A tyrosine on a helical face of the target, a Coat F domain-containing protein, lay at the centre of the binding site, surrounded by aromatic side chains from an 87-residue minibinder.

Target sequence: MYPYYFYRVNNWGQVLTLLQQSLYAEQMVCSYTSELYHIPETQNLTGLNDMHRQLIPASYHRVTATGSAQRLVNGEQQQTIINTLSACINNAAQRDEAVDKGLQVMEENINAEYKGAVQTAMQWQEYAKAYLSQAKEAVQNMGMAVPDGSGQENGGASYE

Starting binder sequence: MDLEELLDSDSDLSFEEIAELFFEVVEIVEDLDDDDDEDDEEILELAFQIFLKLFKKLKELGKKSKSKVSSSFYDHYEKKQKKKEEE

In silico complex, binder last:
Amino acid sequence: MYPYYFYRVNNWGQVLTLLQQSLYAEQMVCSYTSELYHIPETQNLTGLNDMHRQLIPASYHRVTATGSAQRLVNGEQQQTIINTLSACINNAAQRDEAVDKGLQVMEENINAEYKGAVQTAMQWQEYAKAYLSQAKEAVQNMGMAVPDGSGQENGGASYE
Amino acid sequence: MDLEELLDSDSDLSFEEIAELFFEVVEIVEDLDDDDDEDDEEILELAFQIFLKLFKKLKELGKKSKSKVSSSFYDHYEKKQKKKEEE
């Protein structure tokens, strides 16, 4: 654990990688759900529009969070960039809850021949959420090393 | 560029143009409310088609320069947040 602190403070690369993986998983959600606009309208896709209404801003905030993390990796360690990173992660995570509900409604109502695509999208959505949650935790852990004094007062052994 | 023109166009877009258009799509979907259900569904379907096209262009540009794509979105976001705070 000893020189480990400095590593955690400087490890924005981990945050960037997790966000990139989350964004890739979300792109797969988009791929599988975009095909559903081609099915007959008589099947009436309850949940699809509500899901996409939330997925679009969730994606925007994921891309913006990735950009914030990339700047931090490039050495631009400014508090405003860290604040934007955190805000975008939180916004995307909040919208993911509504995306989940929309996907659930779709899976419950769509005909059996199309359920596979929705179920695959739901699986990718779980990956997208897991990576985003890990990125959020990594940012929080980096914040504990920020010099307000509390994270360094007791040395490495006092992390809770 | 008008959002409907994006659907019909195969033009090259800069990173800044993609960021601006993406944000415009986000504003459209976030400004939808329940007072006009017919328009909301049509607008949302169009917005998602535009979003998919922007996402595809972003992915293609990202293969060439991942860091530039991400940095342009941060810059655009910061400009929009500053503008909101000044209002």

That tyrosine, target Y60, met binder F22, F23 and V26 from helix 2 and F73 and Y77 from helix 4. Binder helix 3 covered a neighbouring surface that included target C30, S34 and I56. All structures and outcomes here were computed, so statements about binding describe the quality of a predicted interface and were never checked by experiment. Each mutant was compared with the reference, the best design up to that point.

## Mutant 1: F73L

The swap F73L, in binder helix 4, ranked far worse than the starting design and was dropped. The phenylalanine had rested against target Y60 and V63, whereas leucine reached only V63. Losing the contact between aromatic rings may have contributed, although one swap could not establish that a ring was required.

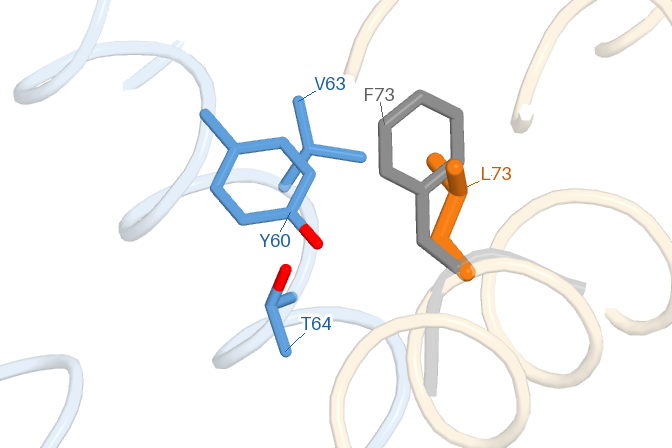
F73L, with the old side chain in gray, the new one in orange and target Y60, V63 and T64 in blue. Only one of the repeated predictions is pictured each time, with dashes for its possible hydrogen bonds; the text follows the consensus of the predictions, so the two can differ.

## Mutant 2: E78H

Computed binding went down with E78H, further along helix 4, and E78 was retained. Its hydrogen bond to target T84 gave way to a histidine that only grazed T80 and T84, suggesting that the flexible carboxylate suited the threonine hydroxyl better. Elsewhere, binder L32 lost its backbone hydrogen bond to target R53, while binder F48 and F55 gained contacts with target C30 and S59, respectively.

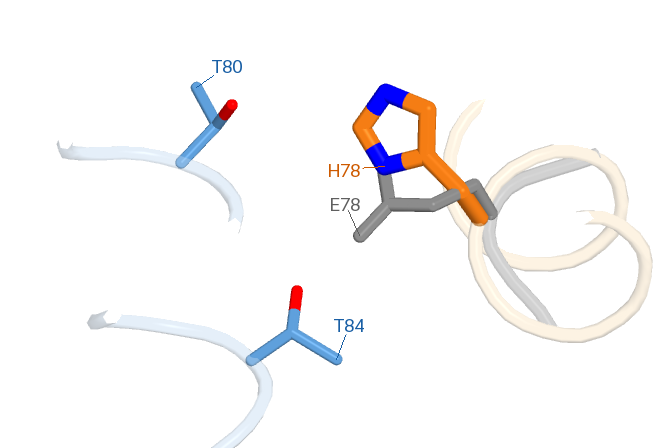
E78H beside target T80 and T84.

## Mutant 3: E30F and L52N

Together, E30F in helix 2 and L52N in helix 3 ranked far worse, and neither was kept. Binder E30 had formed a salt bridge with target R95, and L52 had leaned on target S34. The mutant could not be placed reliably on the target, so its contacts were unknown. Removing the charge, making a hydrophobic position polar, or both could have been responsible.

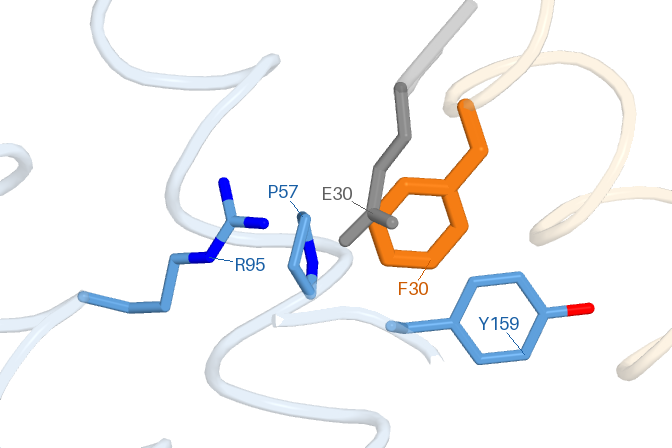
E30F with target P57, R95 and Y159.

## Mutant 4: D35P

With D35P, in the loop between helices 2 and 3, computed binding went up, and this mutant became the reference. The aspartate had made no lasting contact with the target. Proline settled against target N49, D50 and R53 and formed a backbone hydrogen bond to N49. Binder D36 and E41 also engaged N49, and F48 reached target L55. Proline restricts the backbone, so it may have held the loop in a shape that fitted this polar patch.

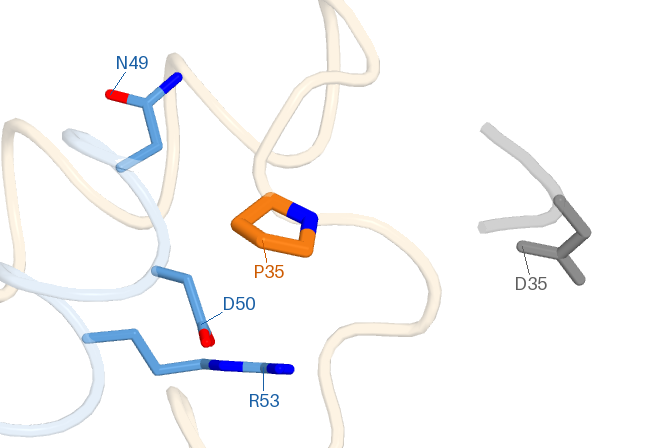
D35P near target N49, D50 and R53, with the old binder laid onto the new pose.

## Mutant 5: S70Y

S70Y, in helix 4, ranked better and was carried forward alongside P35. Serine had contacted only target T66, while tyrosine extended across L23, V63 and T66. The large ring probably covered nonpolar surface that serine had left open. In helix 3, binder E45 also gained a hydrogen bond to target H38.

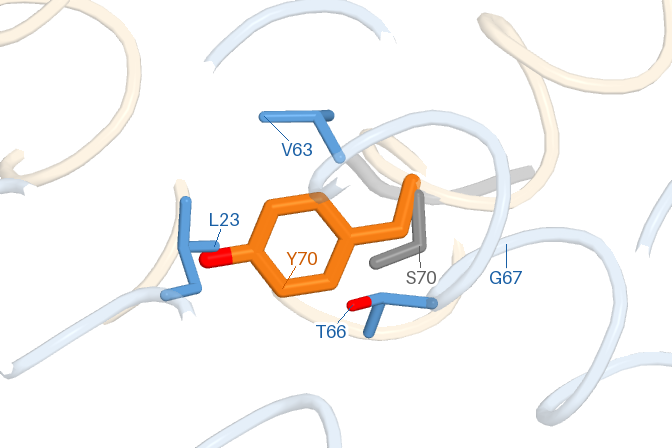
S70Y among target L23, V63, T66 and G67.

## Mutant 6: V25Y

The helix 2 swap V25Y lowered computed binding and was discarded. Valine had sat against target I56, but tyrosine found no stable partner. Binder V26 lost target P57, which E30 now touched, and the loop lost the contact of P35 with target R53 and the hydrogen bond of D36 to target N49. The ring was probably too bulky for the space beside I56.

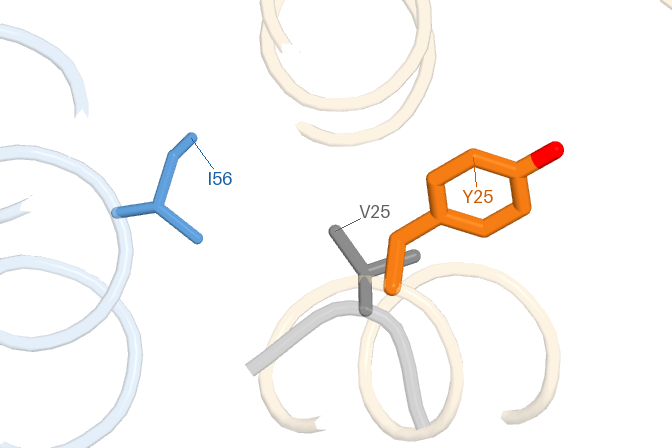
V25Y next to target I56.

## Mutant 7: Y70I

Y70I ranked worse, so tyrosine stayed at this helix 4 position. Isoleucine kept target T66 and picked up G67, but gave up L23 and V63. Both serine and isoleucine had now ranked below tyrosine and missed those residues, which suggested that reach mattered more than hydrophobic character alone.

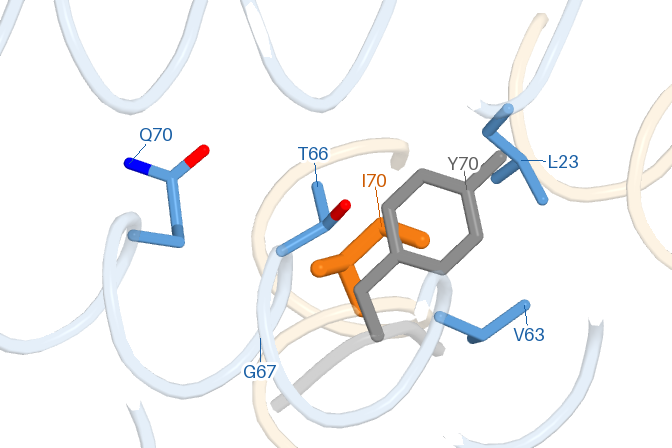
Y70I with target L23, V63, T66, G67 and Q70.

## Mutant 8: F73A

Computed binding was about the same after F73A in helix 4, and the reference kept F73. Alanine only brushed target Y60, V63 and T64, and some contacts elsewhere lapsed, including binder F22 with target S59 and binder L58 with target V63. New hydrogen bonds from binder S67 to target Q70 and binder S71 to target R71 may have compensated. Loss of the ring therefore could not alone account for F73L, and the contacts left it unclear why leucine fared so much worse.

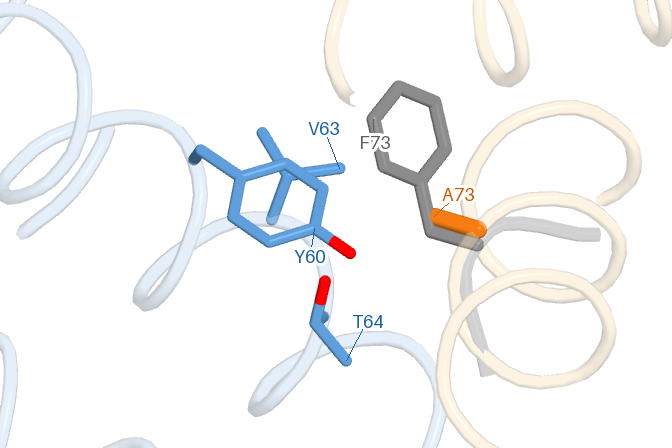
F73A facing target Y60, V63 and T64.

## Mutant 9: E45K and F55Q

The helix 3 pair E45K and F55Q ranked better, and both entered the reference. Binder position 45 stayed against target Y37 but exchanged a hydrogen bond to H38 for one to Q43. At position 55, phenylalanine had lain against target L23, Q27 and S59, whereas glutamine only skimmed E26, Q27, C30 and S59. The long lysine may have found a better partner, or glutamine may have suited its largely polar surroundings, but neither swap was tested alone.

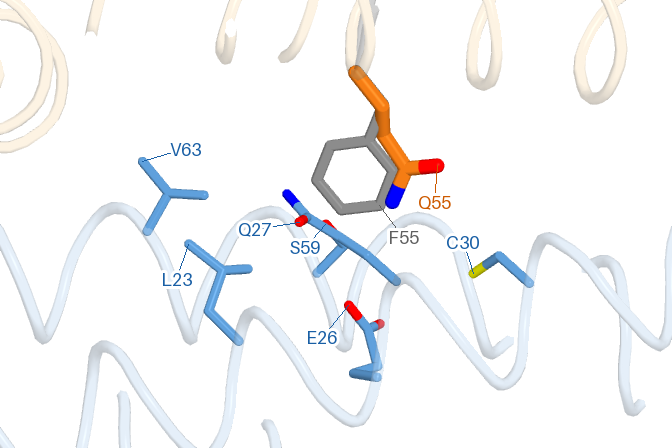
F55Q with target L23, E26, Q27, C30, S59 and V63.

## Mutant 10: S71N

S71N, in helix 4, left the ranking essentially unchanged and was not adopted. Serine had been in marginal contact with target G67, Q70 and R71. Asparagine formed a hydrogen bond to Q70, while binder S67 lost its contact with that residue. A hydrogen bond that competes with water often adds little, which may have been the case here.

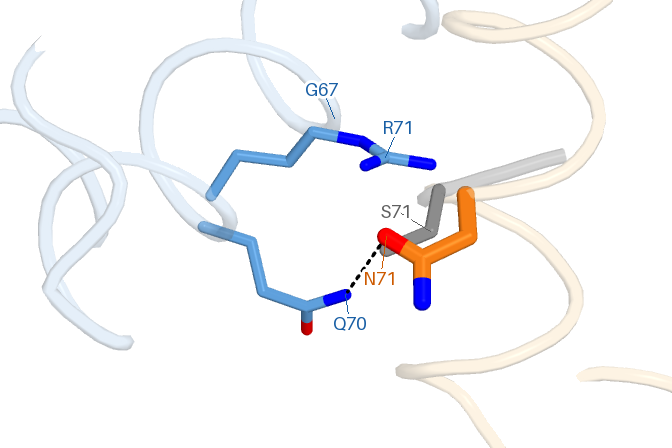
S71N beside target G67, Q70 and R71.

## Mutant 11: D40N

The mutant carrying D40N in helix 3 ranked about level with the reference, which stayed in place. Neither aspartate nor asparagine engaged the target consistently, although binder P35 regained a contact with target D50. Removing a charge away from the interface apparently mattered little.

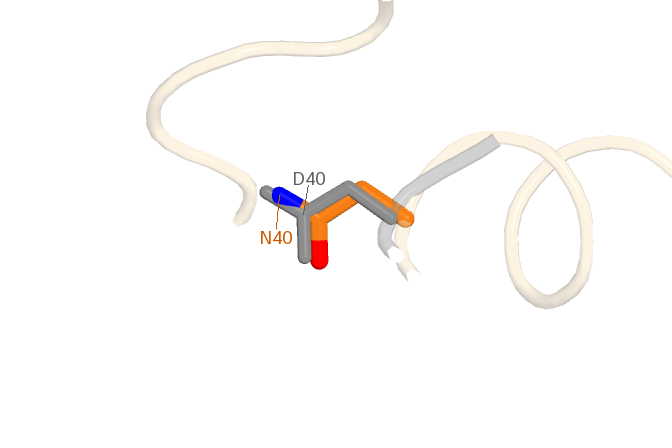
D40N, with no target residue close enough to be drawn.

## Mutant 12: A19F and E30D

Combining A19F and E30D, both in helix 2, sent computed binding down, and the pair was set aside. Binder A19 had lightly touched target Y60, but phenylalanine made no persistent contact. Aspartate at position 30 preserved the salt bridge to target R95, while the backbone hydrogen bond that E30 made to target R53 in the reference disappeared. This mutant alone could not separate the two effects.

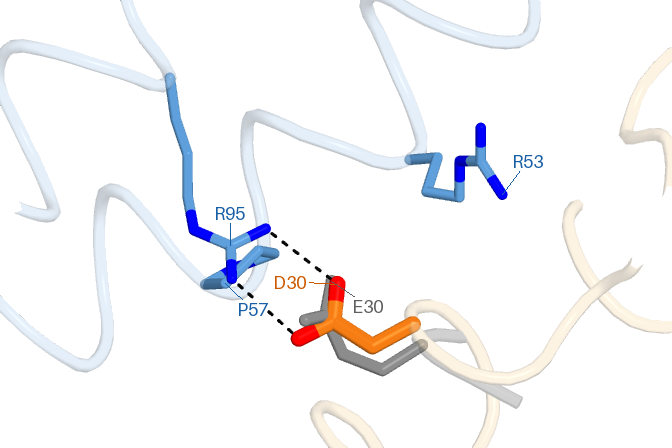
E30D in the double mutant, with target R53, P57 and R95.

## Mutant 13: F73Y

Adding a hydroxyl in helix 4 through F73Y gave a mutant that ranked worse and was not retained. Tyrosine still met target Y60 and V63 but lost the contact that phenylalanine made with T64. The polar group may have been awkward to accommodate. Given the results for leucine and alanine, an ill-fitting side chain seemed to cost more here than a very small one.

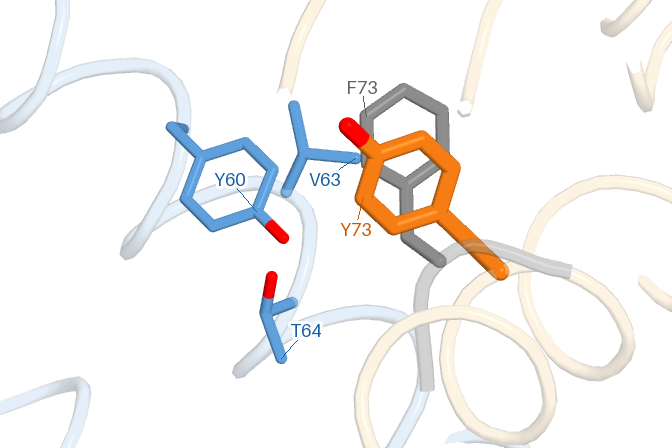
F73Y against target Y60, V63 and T64.

## Mutant 14: E30D

On its own, E30D made no appreciable difference to computed binding, and E30 remained in helix 2. The shorter acid again held the salt bridge with target R95 and lost the backbone hydrogen bond to R53. Because that change was tolerated, the decline in mutant 12 pointed to A19F, either alone or in combination with the aspartate.

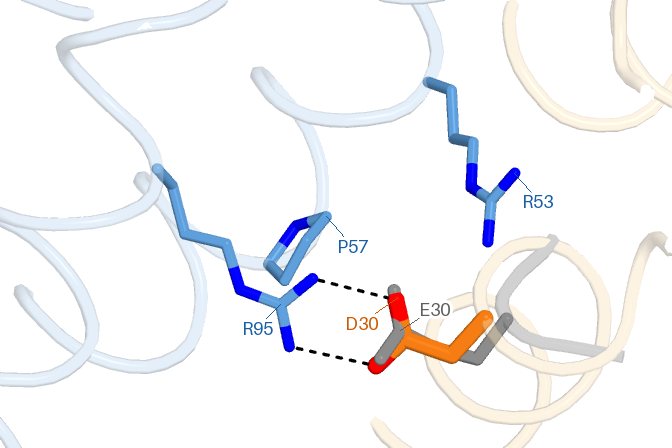
E30D near target R53, P57 and R95.

## Mutant 15: A19M

A19M, in helix 2, ranked worse and was rejected. Methionine lay against target Y60 and V63, where alanine had scarcely reached Y60, so the added contacts did not explain the decline. Taken with the mutant containing A19F, the result suggested that this position favored a small side chain.

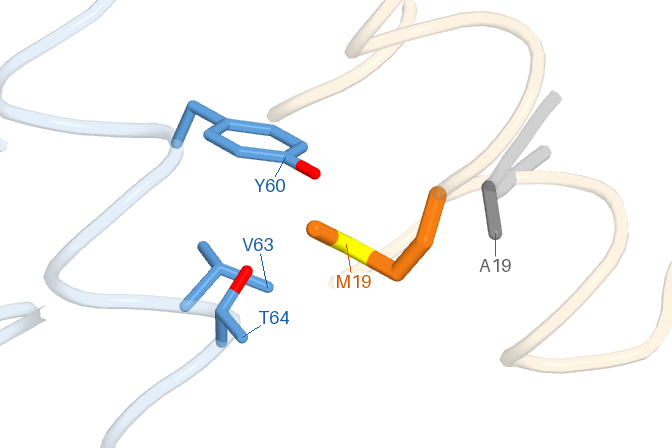
A19M with target Y60, V63 and T64.

## Mutant 16: F22M

Computed binding fell with F22M in helix 2, leaving the reference as it was. Phenylalanine had spanned target S59 and Y60, and methionine kept only Y60. Contacts from binder helix 3 shifted too: F51 traded target C30 for Y60, L52 reached C30, and Q55 formed a hydrogen bond to S59. A broad, rigid ring probably filled this central space better than a flexible chain.

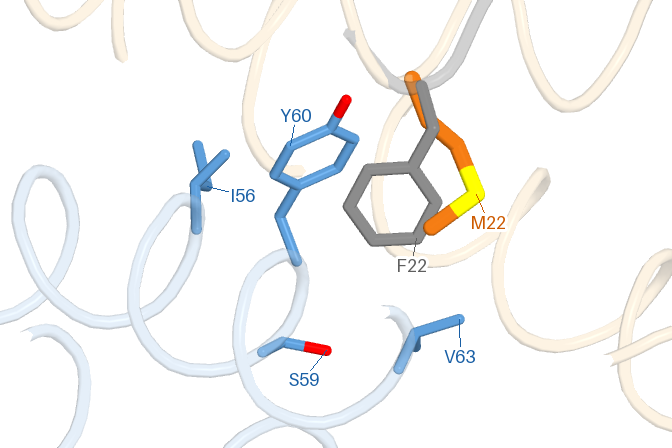
F22M among target I56, S59, Y60 and V63.

## Mutant 17: D39E and L52V

The swaps D39E and L52V, both in helix 3, ranked roughly even with the reference and were not carried forward. Neither acid at position 39 held a contact with the target. The shorter valine made only glancing contact with target S34, while binder F48 regained target Y37. Close packing at position 52 thus appeared dispensable, at least in this pairing.

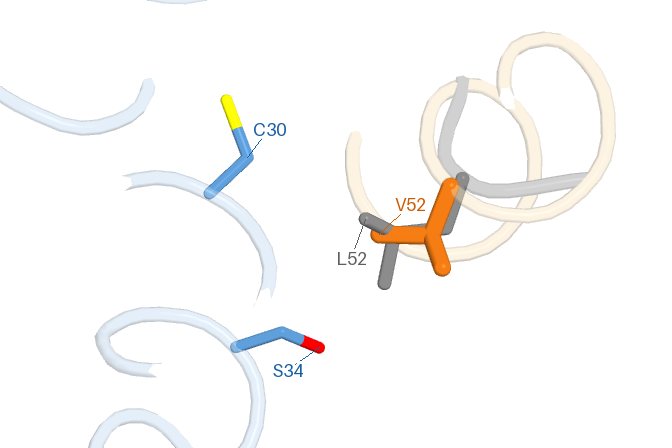
L52V beside target C30 and S34.

## The final design

The best design overall was mutant 9, which carried D35P, E45K, F55Q and S70Y. It ranked far better than the starting design, and its interface was predicted with confidence.

Final binder sequence: MDLEELLDSDSDLSFEEIAELFFEVVEIVEDLDDPDDEDDEEILKLAFQIFLKLQKKLKELGKKSKSKVYSSFYDHYEKKQKKKEEE

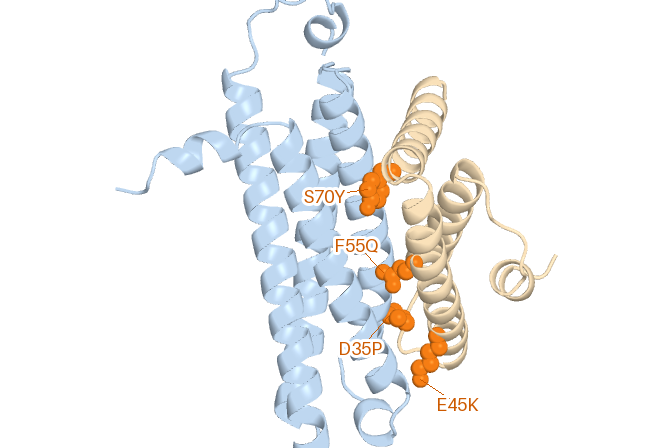
The whole final complex, with the target in pale blue, the binder in pale orange and the side chains that differ from the start as orange spheres.

The predictions favored a hydrophobic centre over target I56, P57, Y60 and V63, built from binder F22, F23, V25, V26, V29, F48, F51, F73 and Y77. Among the positions tested, this meant phenylalanine at 22, a compact valine at 25 and a small residue nearby at 19. Phenylalanine suited position 73, although alanine was tolerated. Position 70 did best with a far-reaching tyrosine, which in the final model met target Q20, V63 and T66. Binder Y74 and the salt bridge from D75 to target R71 extended the interface but were never varied.

Around this centre, the predictions favored proline at 35 against target N49 and R53, either acid at 30 facing target R95, and glutamate at 78 for target T84. Lysine at 45 and glutamine at 55 were supported only as a pair. The swaps to avoid were bulky residues at 19 or 25, methionine at 22, serine or isoleucine in place of Y70, leucine or tyrosine at 73, histidine at 78, and E30F combined with L52N.